Mutating a nanobody against a Synechococcus DUF1257 protein

The target was a DUF1257 domain-containing protein from an unclassified Synechococcus, possibly just one domain of it.

Target sequence: MFDKAGIQTVSHLSILPTALTDLDRLASVLVAQGYRVEREGRLIGFAGESLRFDLKATSCAGIHFAWRRSASGPQLELIADLERQGASDTYQPRLQRILRLYALSQALDEVEASPALKDVCAC

Starting nanobody, numbered sequentially along the chain: EVQLVESGGGLVQAGGSLRLFCAASGFTSSDYDIAWLRQAPGKRREWVALITSDDIKFYADSVKDRFTISRDNAKNTVSLQMNSLKPEDTAIYFCARFEGLTASLWGQGTQVTVSS

A model of the two together, with the target as the first chain:
């Protein structure tokens, strides 16, 4: 968030709940999309705040995403670096693409054989 | 008529290469996510490779760096280049069209047999 003088005001790291539960699947999806992936570290915000992450992804353009396991359940939390939100119109589209491929990867593991495959391709 | 038809299967020696083709009819393949899957004798069907409508390519660990999925929009086909084939790659290979998270259309399959 910028102040009245246009000086960039440092924002805190935001912790956002997600429906994701599988770090290894998420890492695979990120690698497939060209992200450099790092496990277990700390994300440092502009104000010096520090949050532990279990997985961080960085694009070659410098946009990054980080996740950690929730303390209260199996779900992952997104650690959002808000100082980049106003400057990047690719943040949300990239996040949506990551989530879509994660969901599709999960669906691929659950594909069941069609009854038609036991019988020669019947109409 | 809306269909997918696989071709290119056959018998090949271990270490060899084979290229499979998935021809789409009645719809534009680039509007959909297209996956290759395979089923070996006595095993459950497993996915092999995926190409999304925006050209993201994703591979199962067992075939990564050996198989390459690609799309030819002019021919309305998706192909699977299979290199360094192993006997464990022996299976019937299917292509499937995904709508969202659901496989909405399947091909008939093409047999690939890798001999040692």
């Amino acid at each position: 968030m910028f102040d009245k003088a246009g000086i960039q005001t440092v924002s805190h790291l935001s912790i956002l709940p997600t429906a994701l539960t599988d770090l290894d699947r998420l890492a695979s999806v990120l690698v497939a999309q060209g992200y450099r992936v790092e496990r277990e570290g700390r994300l440092i915000g502009f104000a010096g705040e520090s949050l532990r992450f279990d997985l961080k992804a960085t694009s070659c353009a410098g946009i990054h995403f980080a996740w950690r396991r929730s303390a209260s359940g199996p779900q992952l939390e997104l650690i959002a670096d808000l100082e980049r939100q106003g400057a990047s119109d690719t943040y949300q589209p990239r996040l949506q693409r990551i989530l879509r491929l994660y969901a599709l990867s999960q669906a691929l593991d659950e594909v069941e054989a069609s009854p038609a495959l036991k019988d020669v391709c019947a109409c | 008529e809306v269909q997918l038809v696989e071709s290119g299967g056959g018998l090949v020696q271990a270490g060899g290469s084979l290229r499979l083709f998935c021809a789409a009819s009645g719809f534009t393949s680039s509007d959909y996510d297209i996956a290759w899957l395979r089923q070996a004798p006595g095993k459950r069907r497993e996915w092999v490779a995926l190409i999304t409508s925006d050209d993201i390519k994703f591979y199962a660990d067992s075939v990564k760096d050996r198989f390459t999925i690609s799309r030819d929009n002019a021919k309305n086909t998706v192909s699977l280049q299979m290199n360094s084939l192993k006997p464990e790659d022996t299976a019937i290979y299917f292509c499937a069209r995904f709508e969202g998270l659901t496989a909405s259309l399947w091909g008939q399959g093409t047999q690939v047999t890798v001999s040692s």

All structures and changes in binding described here were predicted computationally, and none was confirmed by measurement.

The first step was Leu50Lys, and predicted affinity fell far below that of the parent, the starting nanobody. Leu50, in the binder's CDR2, had packed against the target's Leu104 and Leu108, whereas the lysine variant could not be placed on the target with confidence. Burying a charge against two leucines was probably too costly, and the mutation was dropped.

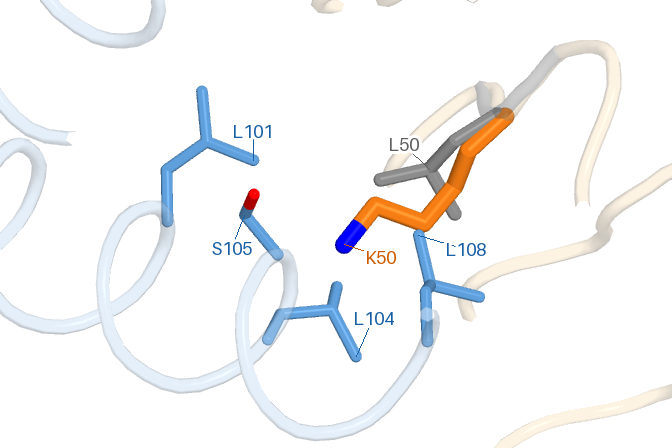
Leu50Lys laid onto the parent's pose near target Leu101, Leu104, Ser105 and Leu108, with the old side chain in gray, the new one in orange and target residues in blue. In every panel, a dashed line is a polar contact in that particular model; the text goes by what most predictions agree on, which may be fewer bonds.

The Ser53Tyr variant was predicted to engage the target far more strongly than the parent did. Serine at this CDR2 position had only grazed the target's Arg100, while tyrosine packed against it. An aromatic ring offers a broad face to an arginine side chain, which plausibly explained the gain. This variant became the parent.

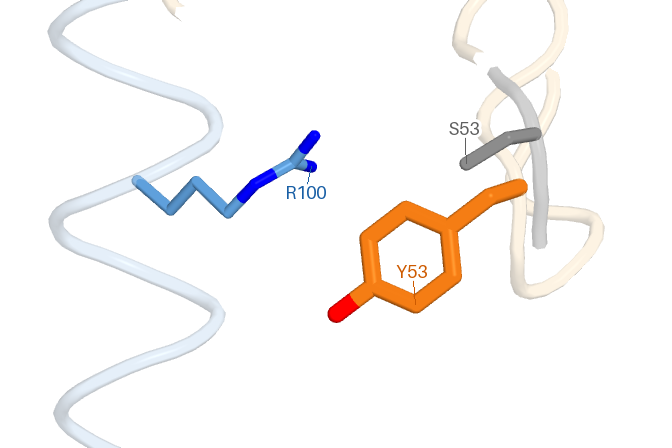
Ser53Tyr beside target Arg100.

Tyr53Ser + Ile56Thr + Leu101Arg was a strongly affinity-reducing change in the modelled complex. No reliable pose emerged. In the parent, Tyr53 had rested on target Arg100, Ile56 of CDR2 on target Ala32 and Gln33, and Leu101 of CDR3 on target Ala103, Leu104 and Ala107. Undoing the tyrosine was presumably costly in itself, and the other mutations put polar or charged groups where hydrocarbon had packed. The parent was kept.

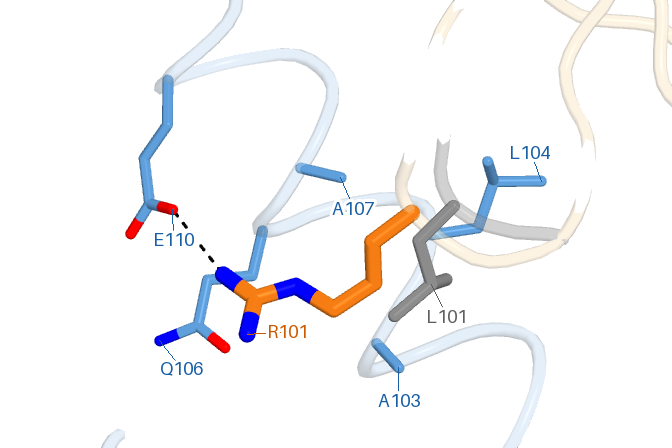
Leu101Arg in the binder, with target Ala103, Leu104, Gln106, Ala107 and Glu110.

Incorporating Tyr53Leu + Asp54Glu + Gly100Val reduced predicted affinity. Leucine hardly reached target Arg100, and the salt bridge from binder position 54 moved from target Arg97 to Arg100. In CDR3, glycine had brushed target Leu104, but valine made no lasting contact. New contacts from framework Glu46 and Trp47 to target Glu112 evidently did not compensate. Loss of the ring at 53 was a likely contributor, and the set was discarded.

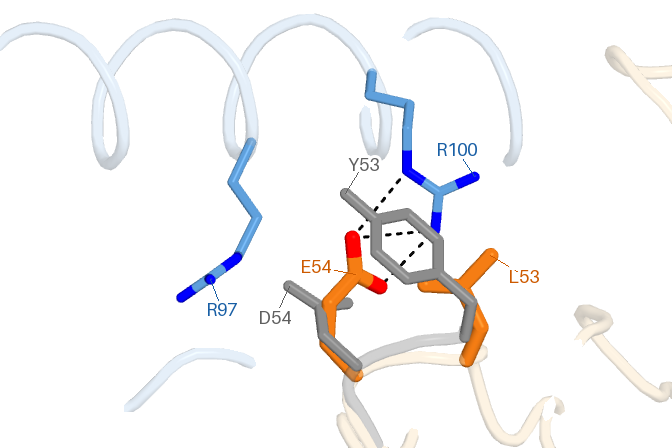
Asp54Glu and Tyr53Leu, with target Arg97 and Arg100.

The computed affinity conferred by Asp33Asn + Ala35Leu + Phe58Leu trailed that of the parent. Asp33, in CDR1, had formed a salt bridge with target Arg100 and packed on Leu104, whereas neutral asparagine only skimmed Leu104. Phe58, in CDR2, had covered target Ser28, Val29, Ala32 and Ser105, and leucine kept just a light touch on Ala32. The binder's Leu35 did gain packing on target Leu108, but the pose shifted, and the losses apparently weighed more. None of these mutations was carried forward.

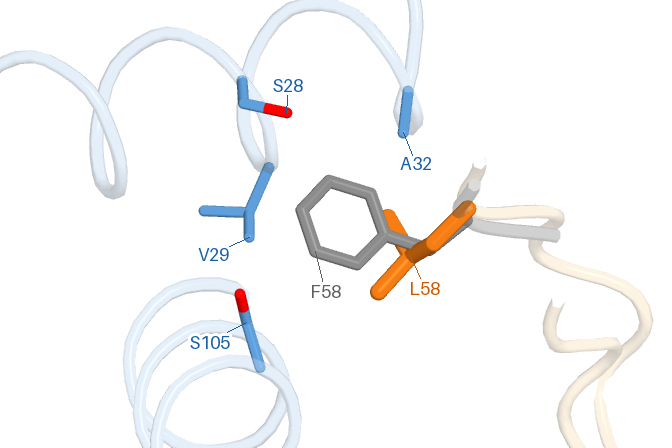
Phe58Leu, with target Ser28, Val29, Ala32 and Ser105.

What Asp33Thr + Leu50Pro + Tyr53Pro did, according to the prediction, was weaken binding. Threonine kept the packing on target Leu104 but lost the salt bridge to Arg100. The binder's Pro50 reached target Leu108 but not Leu104, and its Pro53 made no stable contact. The pose shifted, perhaps partly because prolines constrain the CDR2 backbone. With both of those holds on target Arg100 gone, the decline made chemical sense. The parent stayed.

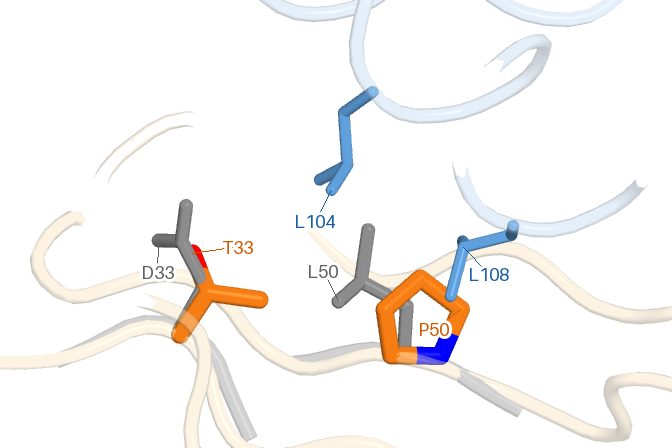
Leu50Pro and Asp33Thr near target Leu104 and Leu108, with the old binder laid onto the new pose.

For Tyr53Asp + Phe58Leu + Phe98Asp, the prediction was a steep decline from the parent. Phe98, in CDR3, had packed on target Leu104 and Leu108, and neither its replacement nor the aspartate at 53 held any contact. An acid near target Arg100 was therefore not enough to make a salt bridge. The binder shifted, bringing its Leu58 onto target Leu104 and losing the hydrogen bond from framework Trp47 to target Asp109. Exchanging two contacting rings for small charged groups probably did much of the damage, and the variant was set aside.

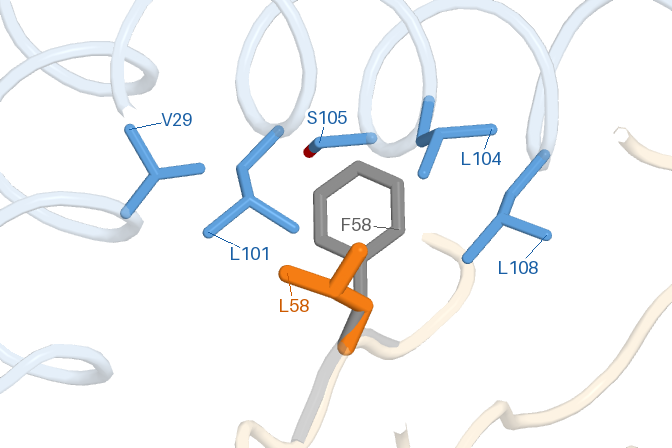
Phe58Leu with target Val29, Leu101, Leu104, Ser105 and Leu108, the old binder laid onto the new pose.

The Leu50Val + Asp54Glu + Phe98Trp variant bound more strongly than the parent in the prediction. Tryptophan kept the phenylalanine's contacts with target Leu104 and Leu108 and extended to Ala107 and Val111. Glutamate, a methylene longer than aspartate, packed on target Arg97 and formed salt bridges with both Arg97 and Arg100. The smaller valine touched only target Leu108. Wider coverage of the hydrophobic helix face and better reach to the arginines were both plausible reasons, though no single mutation could be credited. All three passed into the new parent.

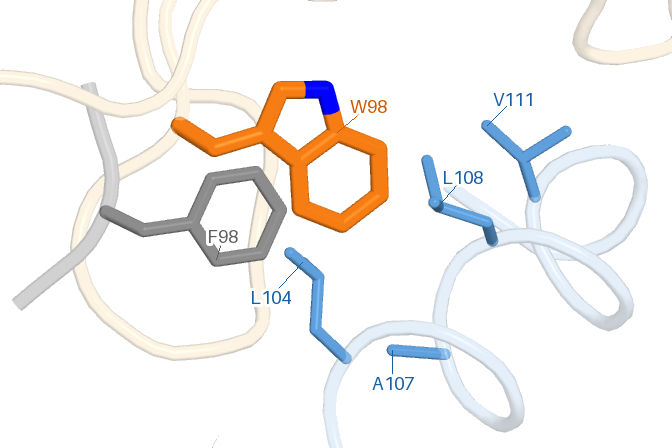
Phe98Trp, with target Leu104, Ala107, Leu108 and Val111.

In the modelled complex, Asp31Glu was an essentially affinity-neutral change. Neither acid at this CDR1 position made a persistent contact with the target, so the extra length presumably had nothing to act on. The parent was retained.

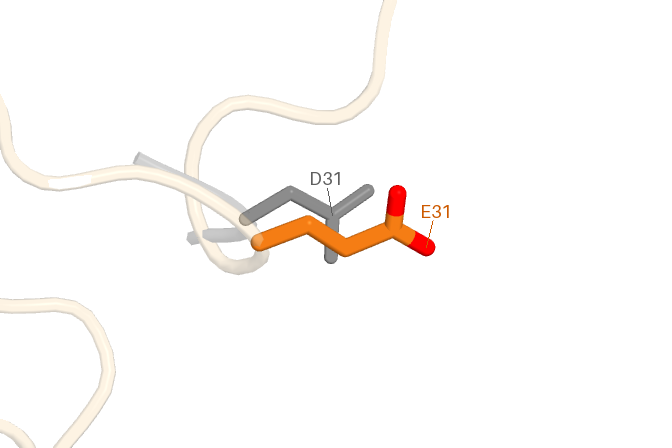
Asp31Glu, with no target residue close enough to be drawn.

Incorporating Glu54Asp + Phe58Leu left predicted affinity about where it was. Aspartate lost the packing on target Arg97 but still formed salt bridges with Arg97 and Arg100, suggesting that charge mattered more than length here. Phe58 had been lying on target Ala32 and Leu101, and leucine only grazed Ala32. Either both changes were minor or they offset each other. The pair was not adopted.

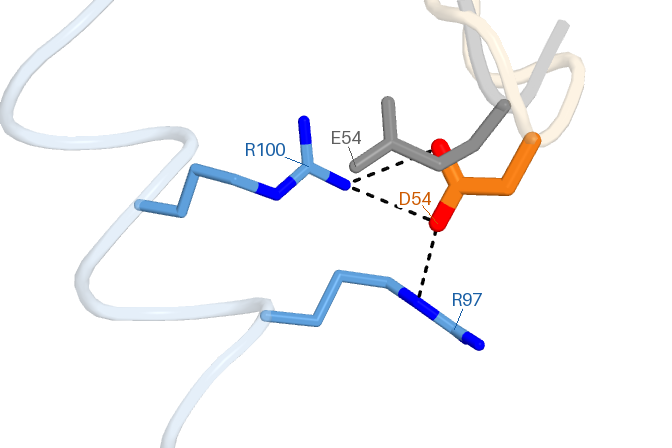
Glu54Asp, with target Arg97 and Arg100.

The predicted affinity conferred by Asp33Glu + Val50Tyr + Glu54Gln fell far short of the parent's. With no dependable pose, the reasons could only be inferred from the old contacts. Tyrosine may have been too bulky for the place valine occupied against target Leu108, glutamine removed the charge that paired with target Arg97 and Arg100, and a longer acid at 33 may have fitted poorly beside Arg100. The parent was unchanged.

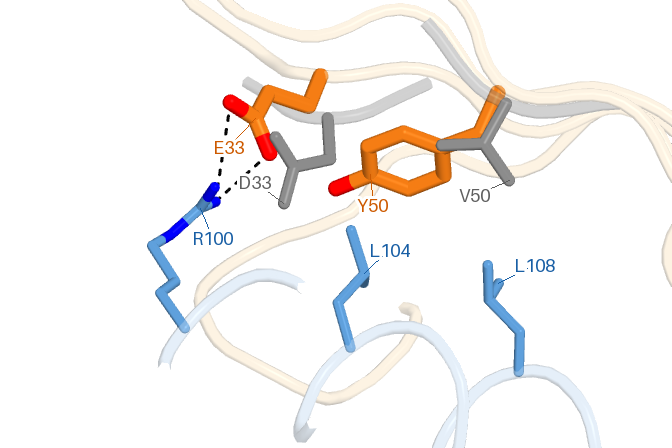
Val50Tyr and Asp33Glu, with target Arg100, Leu104 and Leu108.

Tyr53Leu + Glu54Met + Ile56Thr lowered predicted binding. This time leucine did pack on target Arg100, and methionine packed on Arg97, but the salt bridges from position 54 were gone. Ile56 had spanned target Ala32, Gln33, Arg97 and Leu101, of which threonine retained only Gln33. Packing on the arginines seemed a poor substitute for pairing with their charge, although the smaller side chain at 56 could also have been responsible. These mutations were dropped.

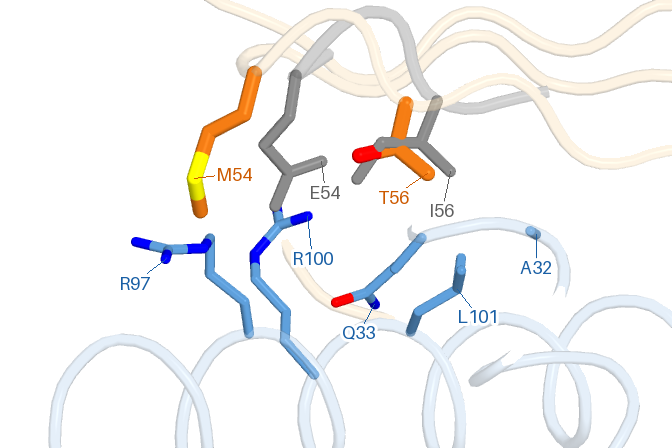
Ile56Thr and Glu54Met, with target Ala32, Gln33, Arg97, Arg100 and Leu101.

For Asp33Asn alone, the prediction was a decline from the parent. Asparagine still packed on target Leu104 but made no salt bridge with Arg100, and the binder's Tyr53 exchanged its packing on that arginine for a hydrogen bond. Because aspartate and asparagine are nearly the same shape, this was good evidence that the charge at 33 mattered. Asp33 was kept.

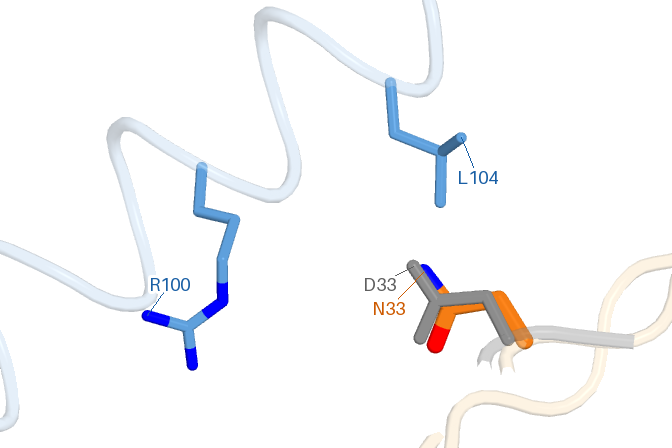
Asp33Asn, with target Arg100 and Leu104.

The Gly100Pro + Leu101Gln variant was predicted to engage the target less strongly than the parent did. Proline lost the glycine's faint contact with target Leu104. The binder's Leu101 had lain across target Ala103, Leu104 and Ala107, whereas glutamine reached only Ala103. A polar amide probably suited this nonpolar patch poorly, and proline may also have strained CDR3. Neither was carried forward.

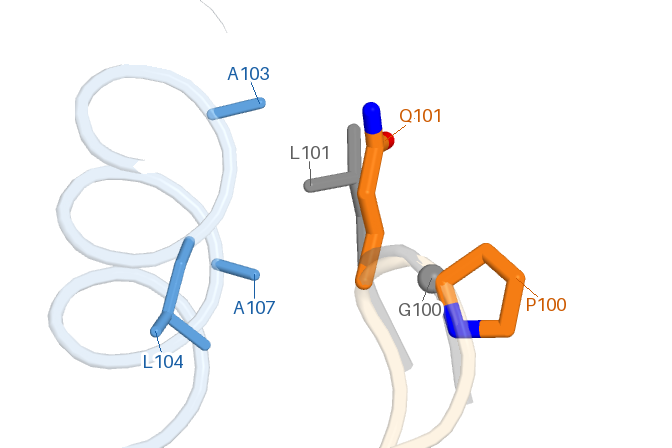
Leu101Gln and Gly100Pro in the binder, with target Ala103, Leu104 and Ala107.

Ser29Ala was close to affinity-neutral in the computed complex. This CDR1 position had no regular contact with the target as either residue. The salt bridge from the binder's Glu54 to target Arg97 disappeared without evident cost, hinting that it was dispensable. The parent stayed as it was.

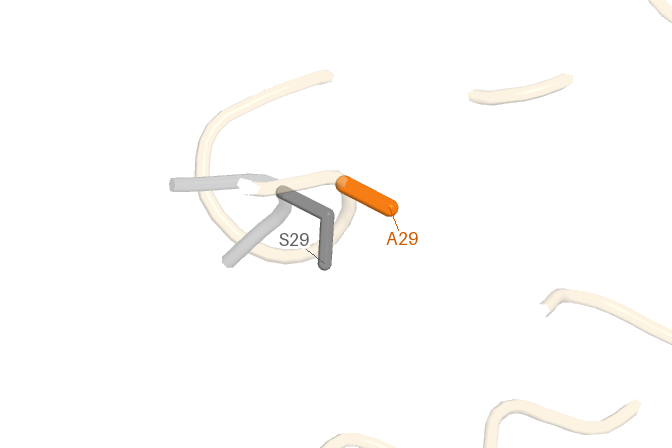
Ser29Ala in the binder, with no target residue near enough to be drawn.

Incorporating Phe58Glu + Leu105Met reduced predicted affinity. Glutamate still touched target Ala32 but lost the phenylalanine's contact with target Leu101, while binder position 105, in CDR3, had no stable contact before or after. A carboxylate on a largely nonpolar surface was the likelier cause, although the mutations were not tested separately. Both were discarded.

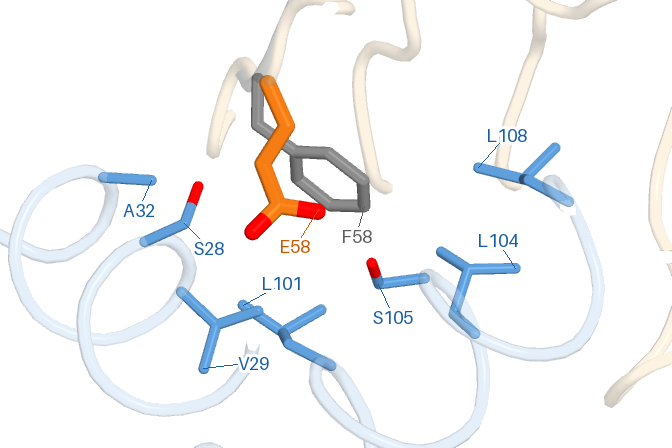
Phe58Glu, with target Ser28, Val29, Ala32, Leu101, Leu104, Ser105 and Leu108.

The predicted affinity conferred by Asp31Glu + Phe58Leu exceeded that of the parent. Glu31 again made no lasting contact, and leucine packed on target Val29 in place of the phenylalanine's contacts with target Ala32 and Leu101. Asp31Glu alone had been neutral, which pointed toward the leucine, but Phe58Leu had brought no gain alongside Glu54Asp. Some contacts elsewhere were also lost, including the binder's Asp33 on target Leu104, so the contacts did not really explain the improvement. Both mutations were kept.

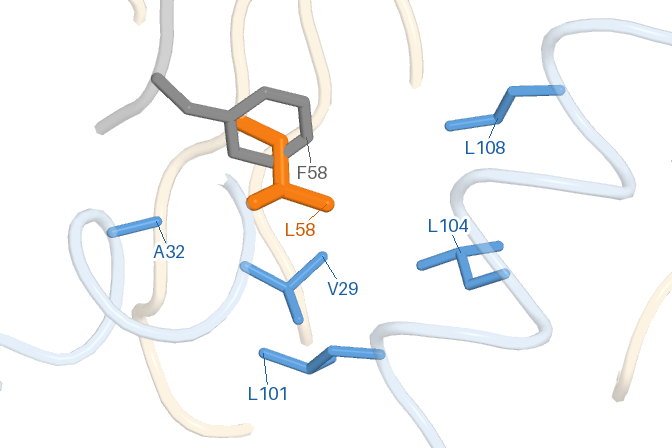
Phe58Leu, with target Val29, Ala32, Leu101, Leu104 and Leu108.

That variant, carrying Asp31Glu + Leu50Val + Ser53Tyr + Asp54Glu + Phe58Leu + Phe98Trp, was the best of the run. It was predicted to bind far better than the starting nanobody, with a confidently modelled interface.

Final sequence: EVQLVESGGGLVQAGGSLRLFCAASGFTSSEYDIAWLRQAPGKRREWVAVITYEDIKLYADSVKDRFTISRDNAKNTVSLQMNSLKPEDTAIYFCARWEGLTASLWGQGTQVTVSS

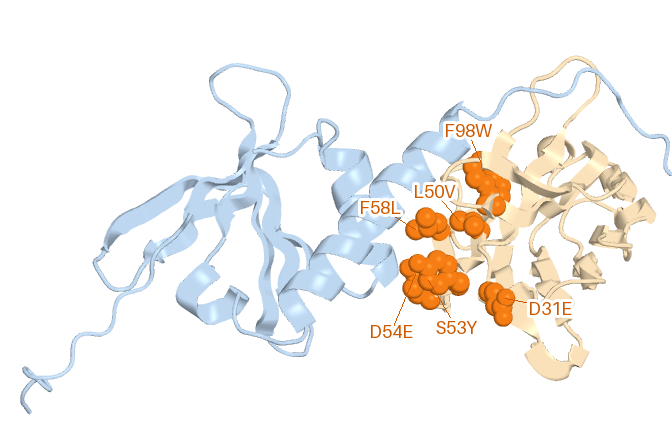
The whole final complex, with the target in pale blue, the binder in pale orange and the side chains that differ from the start as orange spheres.

Taken together, the predictions favored a binder that surrounded the target's Arg100 and covered the hydrophobic helix face beside it. Arg100 was best served by aspartate at binder position 33, tyrosine at 53 and an acid of either length at 54, which also reached target Arg97. The target's Ala103, Leu104, Ala107, Leu108 and Val111 suited nonpolar partners: a modest aliphatic residue at binder position 50, a large aromatic at 98 and leucine at 101. Toward target Val29, Ala32 and Gln33, the models favored isoleucine at 56 and leucine or phenylalanine at 58. Framework residues Leu37, Gln39, Arg45 and Trp47, never mutated, completed the site along target Leu108 to Ser114.

The predictions argued most directly against a lysine at binder position 50, neutralizing Asp33 or going back to serine at 53. Less certainly, since the mutations came in combinations, they disfavored polar or charged residues at 56, 58, 98 and 101, a bulky ring at 50, an uncharged residue at 54, and prolines in the contacting loops. Conservative changes at 29 and 31, off the interface, made little predicted difference on their own.